Swapping antibody side chains against a bacterial DUF2087 protein

The target was a bacterial protein containing a DUF2087 domain. Its site combined helical residues, a glycine-rich turn, and a stretch of strand and loop mixing charged and hydrophobic side chains.

Target sequence: MSRDPIEGYFDREGRLMLWPSRKRGDLRQLVLKRLIARFEPEREYSEMEVNAILKAAHTFEDPALLRRELFDGGFLDRLPDGSRYRRIISEDDASPPA

Starting antibody Fv: VH: EVQLQQSGAELVKPGASVKLSCKASGYTSTRYFMHWVKQRPGRGLEWIGRISPEYGNTKYNEKFKSKATLTVDKPSSTAYMQLSSLTSEDSAVYYCARDESGDNMSFSYWGQGTTLTVSS VL: QAVVTQESALTTSPGETVTLTCRSSTGDVTTGNYVNWVQEKPDHLFTGLIGGTSIRNPGVPARFSGSLIGNKAALTITGAQTEDEAIYFCALRNFAHHVFGGGTKLTVL

Co-folded model of the target and the binder:
Amino acid sequence: MSRDPIEGYFDREGRLMLWPSRKRGDLRQLVLKRLIARFEPEREYSEMEVNAILKAAHTFEDPALLRRELFDGGFLDRLPDGSRYRRIISEDDASPPA
Amino acid sequence: EVQLQQSGAELVKPGASVKLSCKASGYTSTRYFMHWVKQRPGRGLEWIGRISPEYGNTKYNEKFKSKATLTVDKPSSTAYMQLSSLTSEDSAVYYCARDESGDNMSFSYWGQGTTLTVSS
Amino acid sequence: QAVVTQESALTTSPGETVTLTCRSSTGDVTTGNYVNWVQEKPDHLFTGLIGGTSIRNPGVPARFSGSLIGNKAALTITGAQTEDEAIYFCALRNFAHHVFGGGTKLTVL
């Protein structure tokens, strides 16, 4: 039986209802991977645009928490003044020599 | 205090692969990046890539994207770099380096280096 | 790809102030580059000095300071000491990608 381990963290509209506990880094990773999918890989965002996307993606009125977690986890990067954000695509797939 | 212990020197043949390790100790958070850096005499330092031990996501220097594969074993606090299809150009000292977490990312802590010699 | 350029070598004397610079081929160095300064002493002993342009790492002596000067990053050693003889690398970040400079050999005589 295959189950989505983070299904219970999202409402029927796909919004995150609860940030997983600190001891569940495995679930936090899955949540962040789902959240970052709302960002286009080749687009730059202002902090307001990032917050708007995150606000639409969760129910507990804390886009700053999610933005910080995405940045600290390496899913987003930014200029120090927060003026431009960019999604960072993971390149952990091994490739044969080209 | 943070300490990075790297695996010992390697002598390998061209065409082979090698897996280098970097064991981290003396810290309380997995919310940092582990970087890998190549040093050849007269060539300075080259950044290879980085990995998040917490989440496993990676970013590579494009030059090394087909050469290096970064992984972590979170329970043992050990980061790995596999180098494939080795040539003499891969002979170098390889370092792992770790930041202090947060917005002020830096190469604060360095391992002692692993010397790789690729010899026919 | 960006080329990061540093002075090849500088000579100073104990007690003098010396400034090392770091420039990018692709434009001005800014705080967005999260500049890092790293010291290499003999036998491949690497120590991180400065991150985020100007933030000293723990245990780094106060004589080391980082800044932006014009279009370059700078590492200033105020009151150089003989143990500061080393190779100094800067690193520039651009959205998760890092490029090291060629390194400056500082001689303290």
């Amino acid at each position: 039986m295959s189950r989505d381990p983070i299904e219970g963290y999202f409402d029927r509209e796909g919004r995150l209802m609860l940030w997983p506990s600190r001891k569940r880094g495995d679930l936090r990773q899955l949540v962040l991977k789902r959240l970052i999918a709302r960002f286009e890989p080749e687009r730059e965002y202002s902090e307001m645009e990032v917050n708007a996307i995150l606000k639409a993606a969760h129910t507990f009125e804390d886009p700053a928490l999610l933005r910080r977690e995405l940045f600290d986890g390496g899913f987003l990067d930014r200029l120090p003044d927060g003026s431009r954000y960019r999604r960072i695509i993971s390149e952990d797939d091994a490739s044969p020599p080209a | 205090e943070v300490q990075l212990q790297q695996s010992g020197a390697e002598l390998v043949k061209p065409g082979a692969s090698v897996k280098l390790s970097c064991k981290a100790s003396g810290y309380t958070s997995t919310r940092y990046f582990m970087h890998w850096v190549k040093q050849r005499p007269g060539r300075g330092l080259e950044w290879i890539g980085r990995i998040s031990p917490e989440y496993g996501n990676t970013k590579y220097n494009e030059k090394f994207k087909s050469k290096a594969t970064l992984t972590v074993d979170k329970p043992s606090s050990t980061a790995y770099m596999q180098l494939s299809s080795l040539t003499s150009e891969d002979s170098a000292v390889y370092y792992c380096a770790r930041d202090e977490s947060g917005d002020n990312m830096s190469f604060s802590y360095w391992g002692q280096g692993t010397t790789l010699t690729v010899s026919s | 790809q960006a080329v990061v350029t540093q002075e090849s070598a500088l000579t100073t004397s104990p007690g003098e102030t010396v400034t090392l610079t770091c420039r990018s081929s692709t434009g001005d160095v800014t705080t967005g580059n999260y500049v890092n300064w790293v010291q290499e002493k003999p036998d491949h002993l690497f120590t991180g000095l400065i991150g985020g342009t100007s933030i000293r790492n723990p245990g780094v002596p106060a004589r080391f300071s980082g800044s932006l000067i014009g279009n370059k990053a700078a590492l200033t050693i105020t009151g150089a000491q003989t143990e500061d003889e080393a190779i100094y690398f800067c690193a520039l970040r651009n959205f998760a990608h890092h490029v090291f400079g060629g390194g400056t050999k500082l001689t303290v005589l």

Numbering runs sequentially along each chain, and antibody residues are marked heavy or light. All structures and binding outcomes here were computed, not measured. Each step was compared with the baseline, the best design up to then.

The first step swapped heavy serine 52 to asparagine, light tyrosine 34 to tryptophan and light phenylalanine 95 to tryptophan. Heavy Ser52, in CDR-H2, had grazed target Gly73. Light Tyr34, in CDR-L1, had touched target Arg78 and Pro80, while light Phe95, in CDR-L3, lay against target Asp77, Arg78, Leu79 and Arg86. Under these swaps, predicted binding was better, and all three entered the baseline. Heavy Asn52 hydrogen-bonded to the target's Gly73 backbone, light Trp34 rested on target Leu79 and Pro80, and light Trp95 additionally reached target Glu44, Arg84 and Tyr85. Larger rings and a longer polar side chain plausibly improved the fit, though their shares could not be separated.

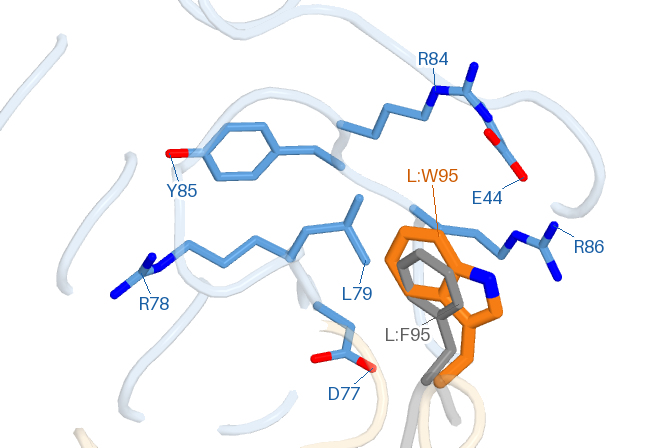
Light phenylalanine 95 to tryptophan near target Asp77, Leu79 and Arg86, with the old side chain gray, the new one orange and the target blue. In every panel, a dashed line is a polar contact in that particular model; some don't hold up in repeat predictions, and the text doesn't count them.

Next came heavy tyrosine 55 to isoleucine. This CDR-H2 ring had contacted target Gly25, Arg28, Gln29, Leu32, Gly73 and Phe75. With the swap, the modelled complex seemed far more loosely bound, and the baseline stayed. No reliable pose emerged. A short, branched side chain probably could not span both helix and turn.

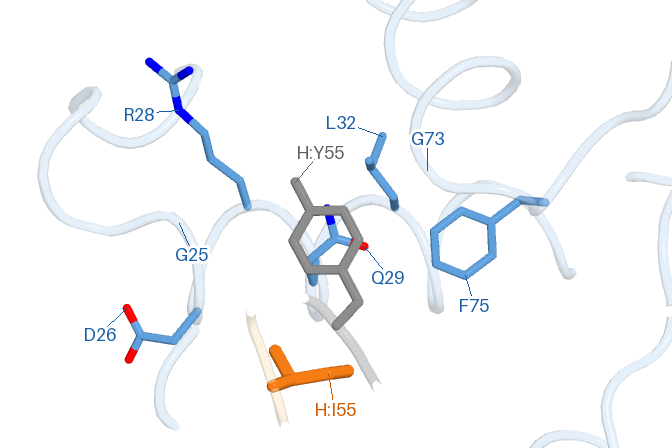
Heavy tyrosine 55 to isoleucine near target Gln29, Leu32 and Phe75.

The third step combined light tryptophan 34 to tyrosine, light asparagine 94 to serine and light tryptophan 95 to phenylalanine. The tryptophans had covered the patch around target Leu79, while light Asn94 had no lasting contact. Relative to the baseline, the predicted interaction was weaker, so the swaps were dropped. Light Ser94 made no steady contact, and both smaller rings lost target Leu79, suggesting that aromatic coverage mattered.

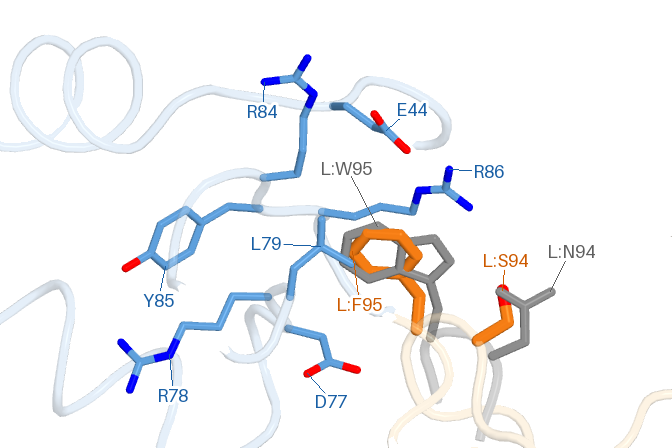
Light tryptophan 95 to phenylalanine and asparagine 94 to serine, with target Asp77, Leu79 and Arg86.

The fourth step swapped heavy lysine 59 to isoleucine, heavy glycine 102 to alanine and light arginine 93 to serine. The lysine had brushed target Ile88 and Ile89, the glycine had grazed target Phe71 and Asp72, and the arginine had formed a salt bridge with target Asp77. The computed verdict was greatly reduced binding, and the set was discarded. The complex could not be placed with confidence. Losing the salt bridge was one plausible cause, but no swap was tested alone.

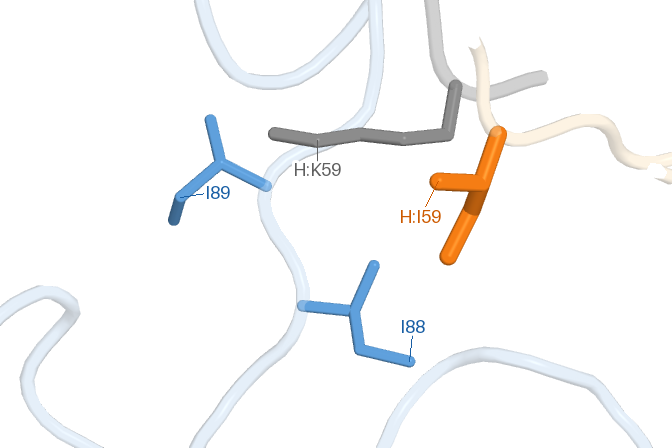
Heavy lysine 59 to isoleucine beside target Ile88 and Ile89.

Light asparagine 94 to arginine followed, at a CDR-L3 position without a steady target contact. The substitution enhanced predicted affinity and joined the baseline. Light Arg94 only skimmed target Leu79, but heavy Arg50 and Thr58 gained hydrogen bonds to the backbones of target Gly74 and Glu91, respectively. The benefit may therefore have been indirect.

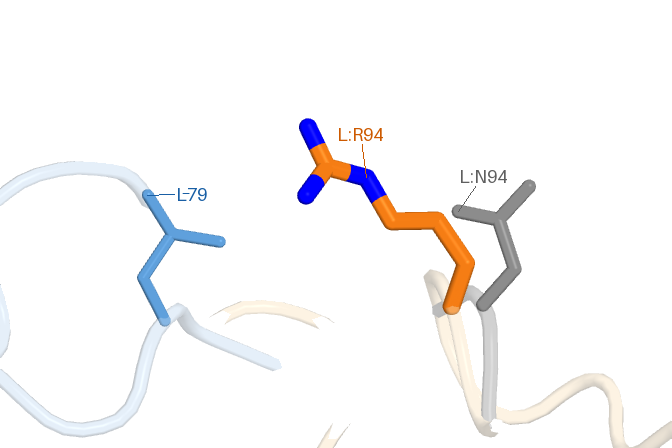
Light asparagine 94 to arginine beside target Leu79.

The sixth step paired light glycine 32 to valine with light tryptophan 95 to histidine. The glycine had lightly touched target Leu79 and Pro80, and the tryptophan had contacted seven residues, including target Asp77 and Arg86. Under this pair, predicted binding was far worse, and neither was kept. No trustworthy pose was found. Valine may have crowded CDR-L1, or histidine may have covered too little surface.

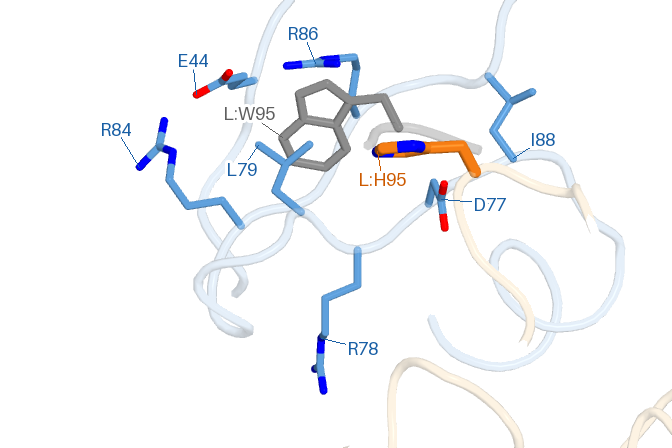
Light tryptophan 95 to histidine near target Asp77, Leu79 and Arg86.

The seventh step swapped light tryptophan 95 to arginine, replacing the same broadly packed ring. With arginine, the modelled complex seemed much more loosely bound, so tryptophan remained. The pose was uncertain. A flexible, charged chain probably made a poor substitute for a flat ring, particularly near target Arg78 and Arg86.

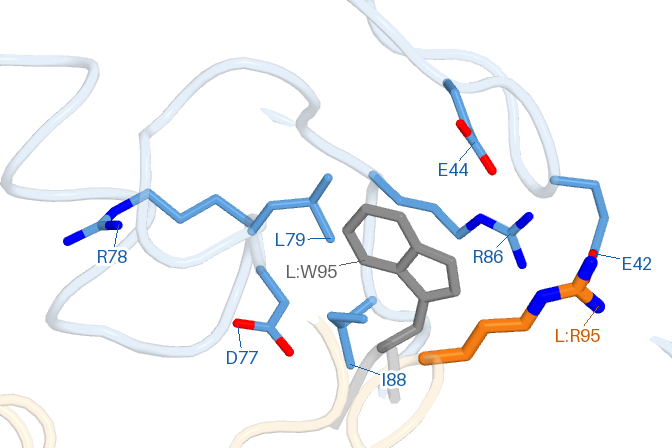
Light tryptophan 95 to arginine, overlaid on the baseline pose, near target Asp77, Arg78 and Arg86.

Light aspartate 28 to alanine changed a CDR-L1 residue with no lasting target contact. Relative to the baseline, the predicted interaction was neither stronger nor weaker, and the swap was set aside. Alanine made no steady contact either, consistent with a position outside the interface.

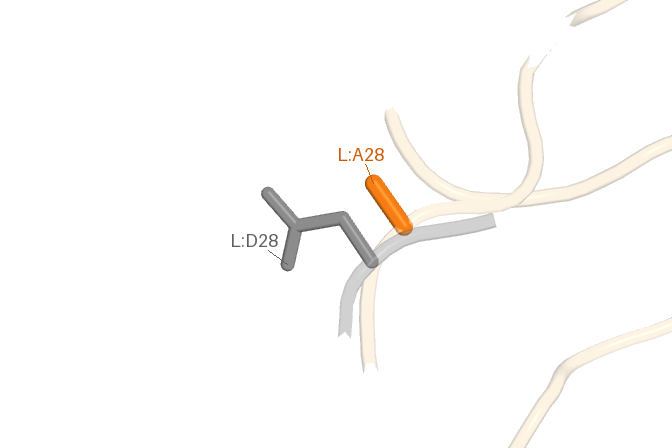
Light aspartate 28 to alanine, with no target residue close enough to draw.

The ninth step swapped heavy serine 101 to proline in CDR-H3, where serine had not consistently touched the target. The computed verdict was essentially unchanged binding, and the baseline held. Proline leaned against target Asp72, but heavy Arg31 lost its salt bridges to target Glu69 and Asp72, along with its like-charge approach to target Arg28. Gains and losses may have cancelled.

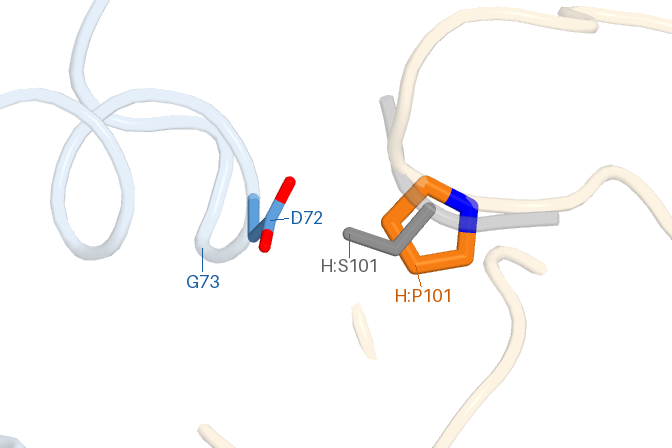
Heavy serine 101 to proline beside target Asp72 and Gly73.

Light arginine 94 to glutamate reversed the charge of a residue that had skimmed target Leu79. The substitution reduced predicted affinity and was not retained. Glutamate made no steady contact, both heavy-chain hydrogen bonds gained with arginine disappeared, and heavy Asn57 lost target Phe75. Arginine's advantage over both glutamate and asparagine suggested that positive charge or length helped, though local contacts did not explain how.

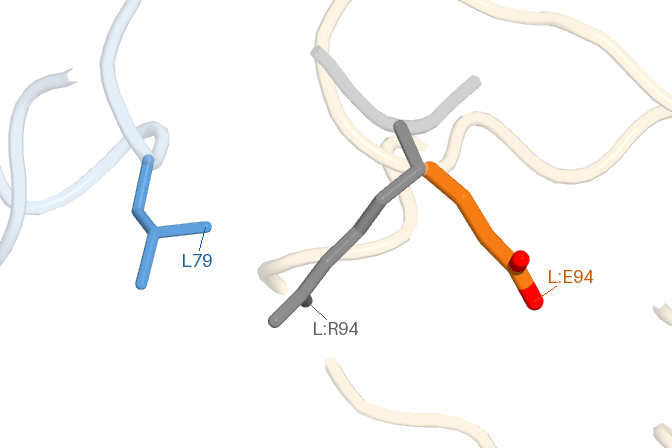
Light arginine 94 to glutamate beside target Leu79.

The eleventh step combined light asparagine 33 to histidine in CDR-L1 with light isoleucine 55 to asparagine in CDR-L2. Neither old residue had steadily contacted the target. Under these swaps, predicted binding was better, and both entered the baseline. Light His33 brushed target Pro80, while light Asn55 remained without a steady contact. Light Trp34 gained target Phe71, and light Trp95 added a backbone hydrogen bond to target Asp77. One or both swaps may have settled the tryptophans into place.

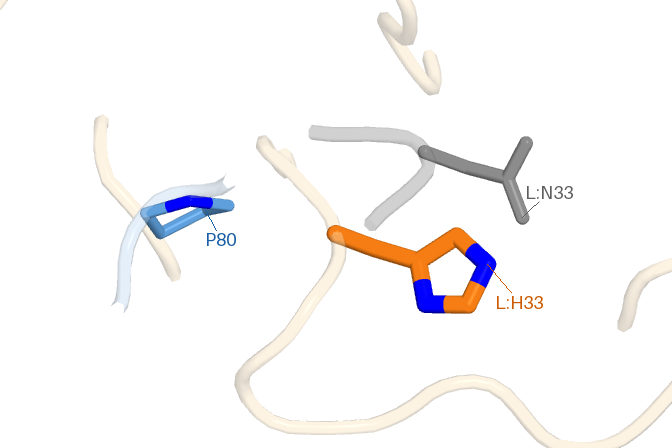
Light asparagine 33 to histidine beside target Pro80.

The twelfth step swapped heavy methionine 105 to arginine, light aspartate 28 to alanine and light alanine 96 to glycine. Only light Ala96 had steady contacts, touching target Ile88 and hydrogen-bonding through its backbone to target Asp77. With this trio, the modelled complex seemed more loosely bound, and the baseline stayed. Glycine kept the bond but lost target Ile88. Both light tryptophans lost their newly gained contacts, suggesting a shift in the loops.

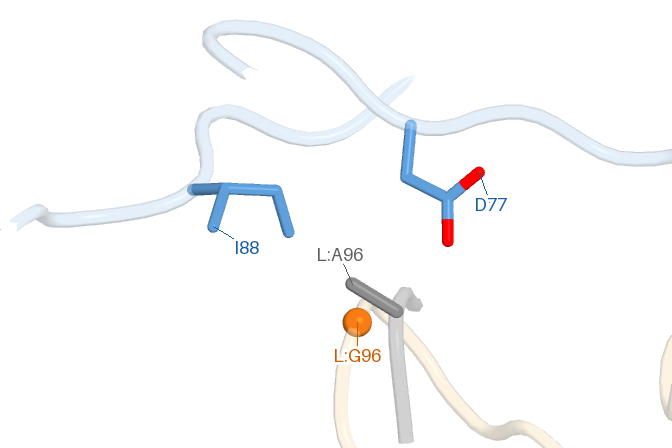
Light alanine 96 to glycine beside target Asp77 and Ile88.

Heavy asparagine 52 to aspartate altered the side chain bonded to the target's Gly73 backbone. Relative to the baseline, the predicted interaction was far weaker, so asparagine stayed. No dependable pose resulted. Unlike asparagine or the original serine, aspartate normally cannot donate a side-chain hydrogen bond, and its charge may have been unwelcome near target Asp72.

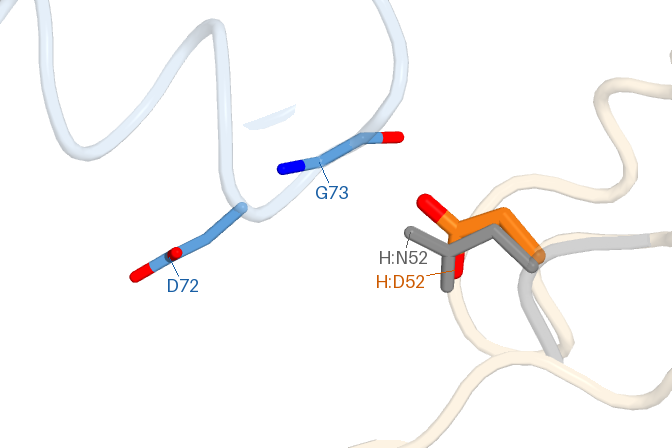
Heavy asparagine 52 to aspartate, overlaid on the baseline pose, beside target Asp72 and Gly73.

Light alanine 96 to glycine was then tried alone, removing the methyl group that touched target Ile88. The computed verdict was about unchanged binding, and the swap was not adopted. The backbone bond to target Asp77 survived, so the methyl seemed dispensable. Since the light Asp28 swap had also been neutral, on an earlier baseline, the twelfth step's loss likely came from heavy Arg105 or the combination.

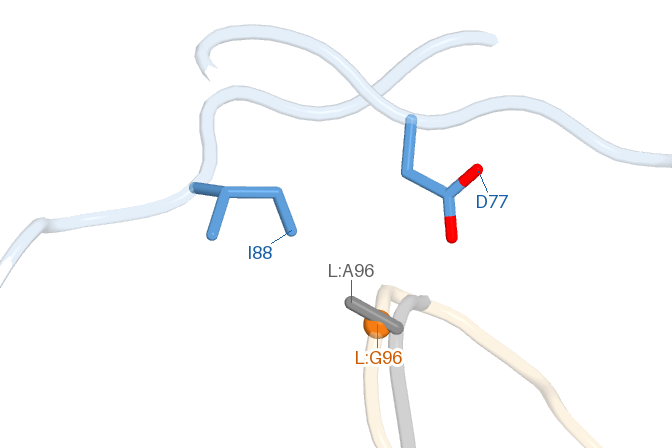
Light alanine 96 to glycine, as a single swap, near target Asp77 and Ile88.

Heavy arginine 50 to isoleucine changed a CDR-H2 residue that had hydrogen-bonded to the target's Gly74 backbone. The substitution sharply reduced predicted affinity and was discarded. The model gave no convincing pose. Isoleucine could not supply that bond, but earlier designs had managed without it, so arginine may also have supported the surrounding loops.

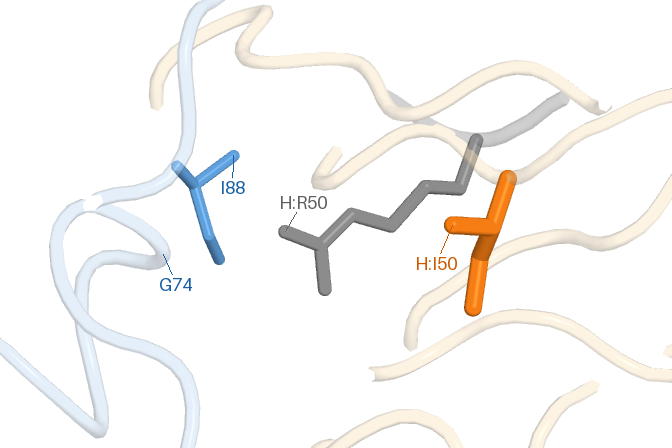
Heavy arginine 50 to isoleucine near target Gly74 and Ile88.

The best design came from the eleventh step and carried heavy Asn52 with light His33, Trp34, Asn55, Arg94 and Trp95. It had a confidently modelled interface and far better predicted binding than the start.

Final antibody Fv: VH: EVQLQQSGAELVKPGASVKLSCKASGYTSTRYFMHWVKQRPGRGLEWIGRINPEYGNTKYNEKFKSKATLTVDKPSSTAYMQLSSLTSEDSAVYYCARDESGDNMSFSYWGQGTTLTVSS VL: QAVVTQESALTTSPGETVTLTCRSSTGDVTTGHWVNWVQEKPDHLFTGLIGGTSNRNPGVPARFSGSLIGNKAALTITGAQTEDEAIYFCALRRWAHHVFGGGTKLTVL

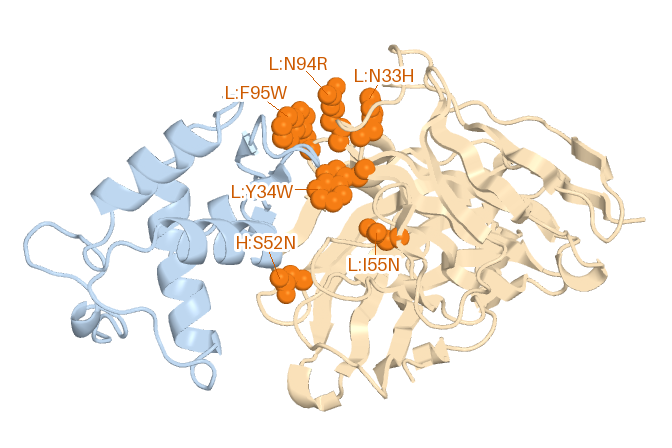
The final complex, with the target pale blue, the antibody pale orange and side chains differing from the start as orange spheres.

For this target, the predictions favored broad aromatic side chains: heavy Tyr55 across target Gln29, Leu32 and Phe75, light Trp95 over the strands around target Asp77 and Arg86, and, less directly tested, light Trp34 against target Leu79 and Pro80. The backbone at target Gly73 and Gly74 suited hydrogen-bond donors, namely heavy Asn52 and Arg50. Arginine was preferred at light 94. Salt bridges from light Arg93, heavy Arg31 and heavy Asp103 to target Asp77, Glu69 and Arg68, respectively, completed the interface, though none was tested alone. The predictions argued against shrinking the aromatic anchors, placing acids at heavy 52 or light 94, putting arginine at light 95, or replacing heavy Arg50 with a short hydrophobic side chain.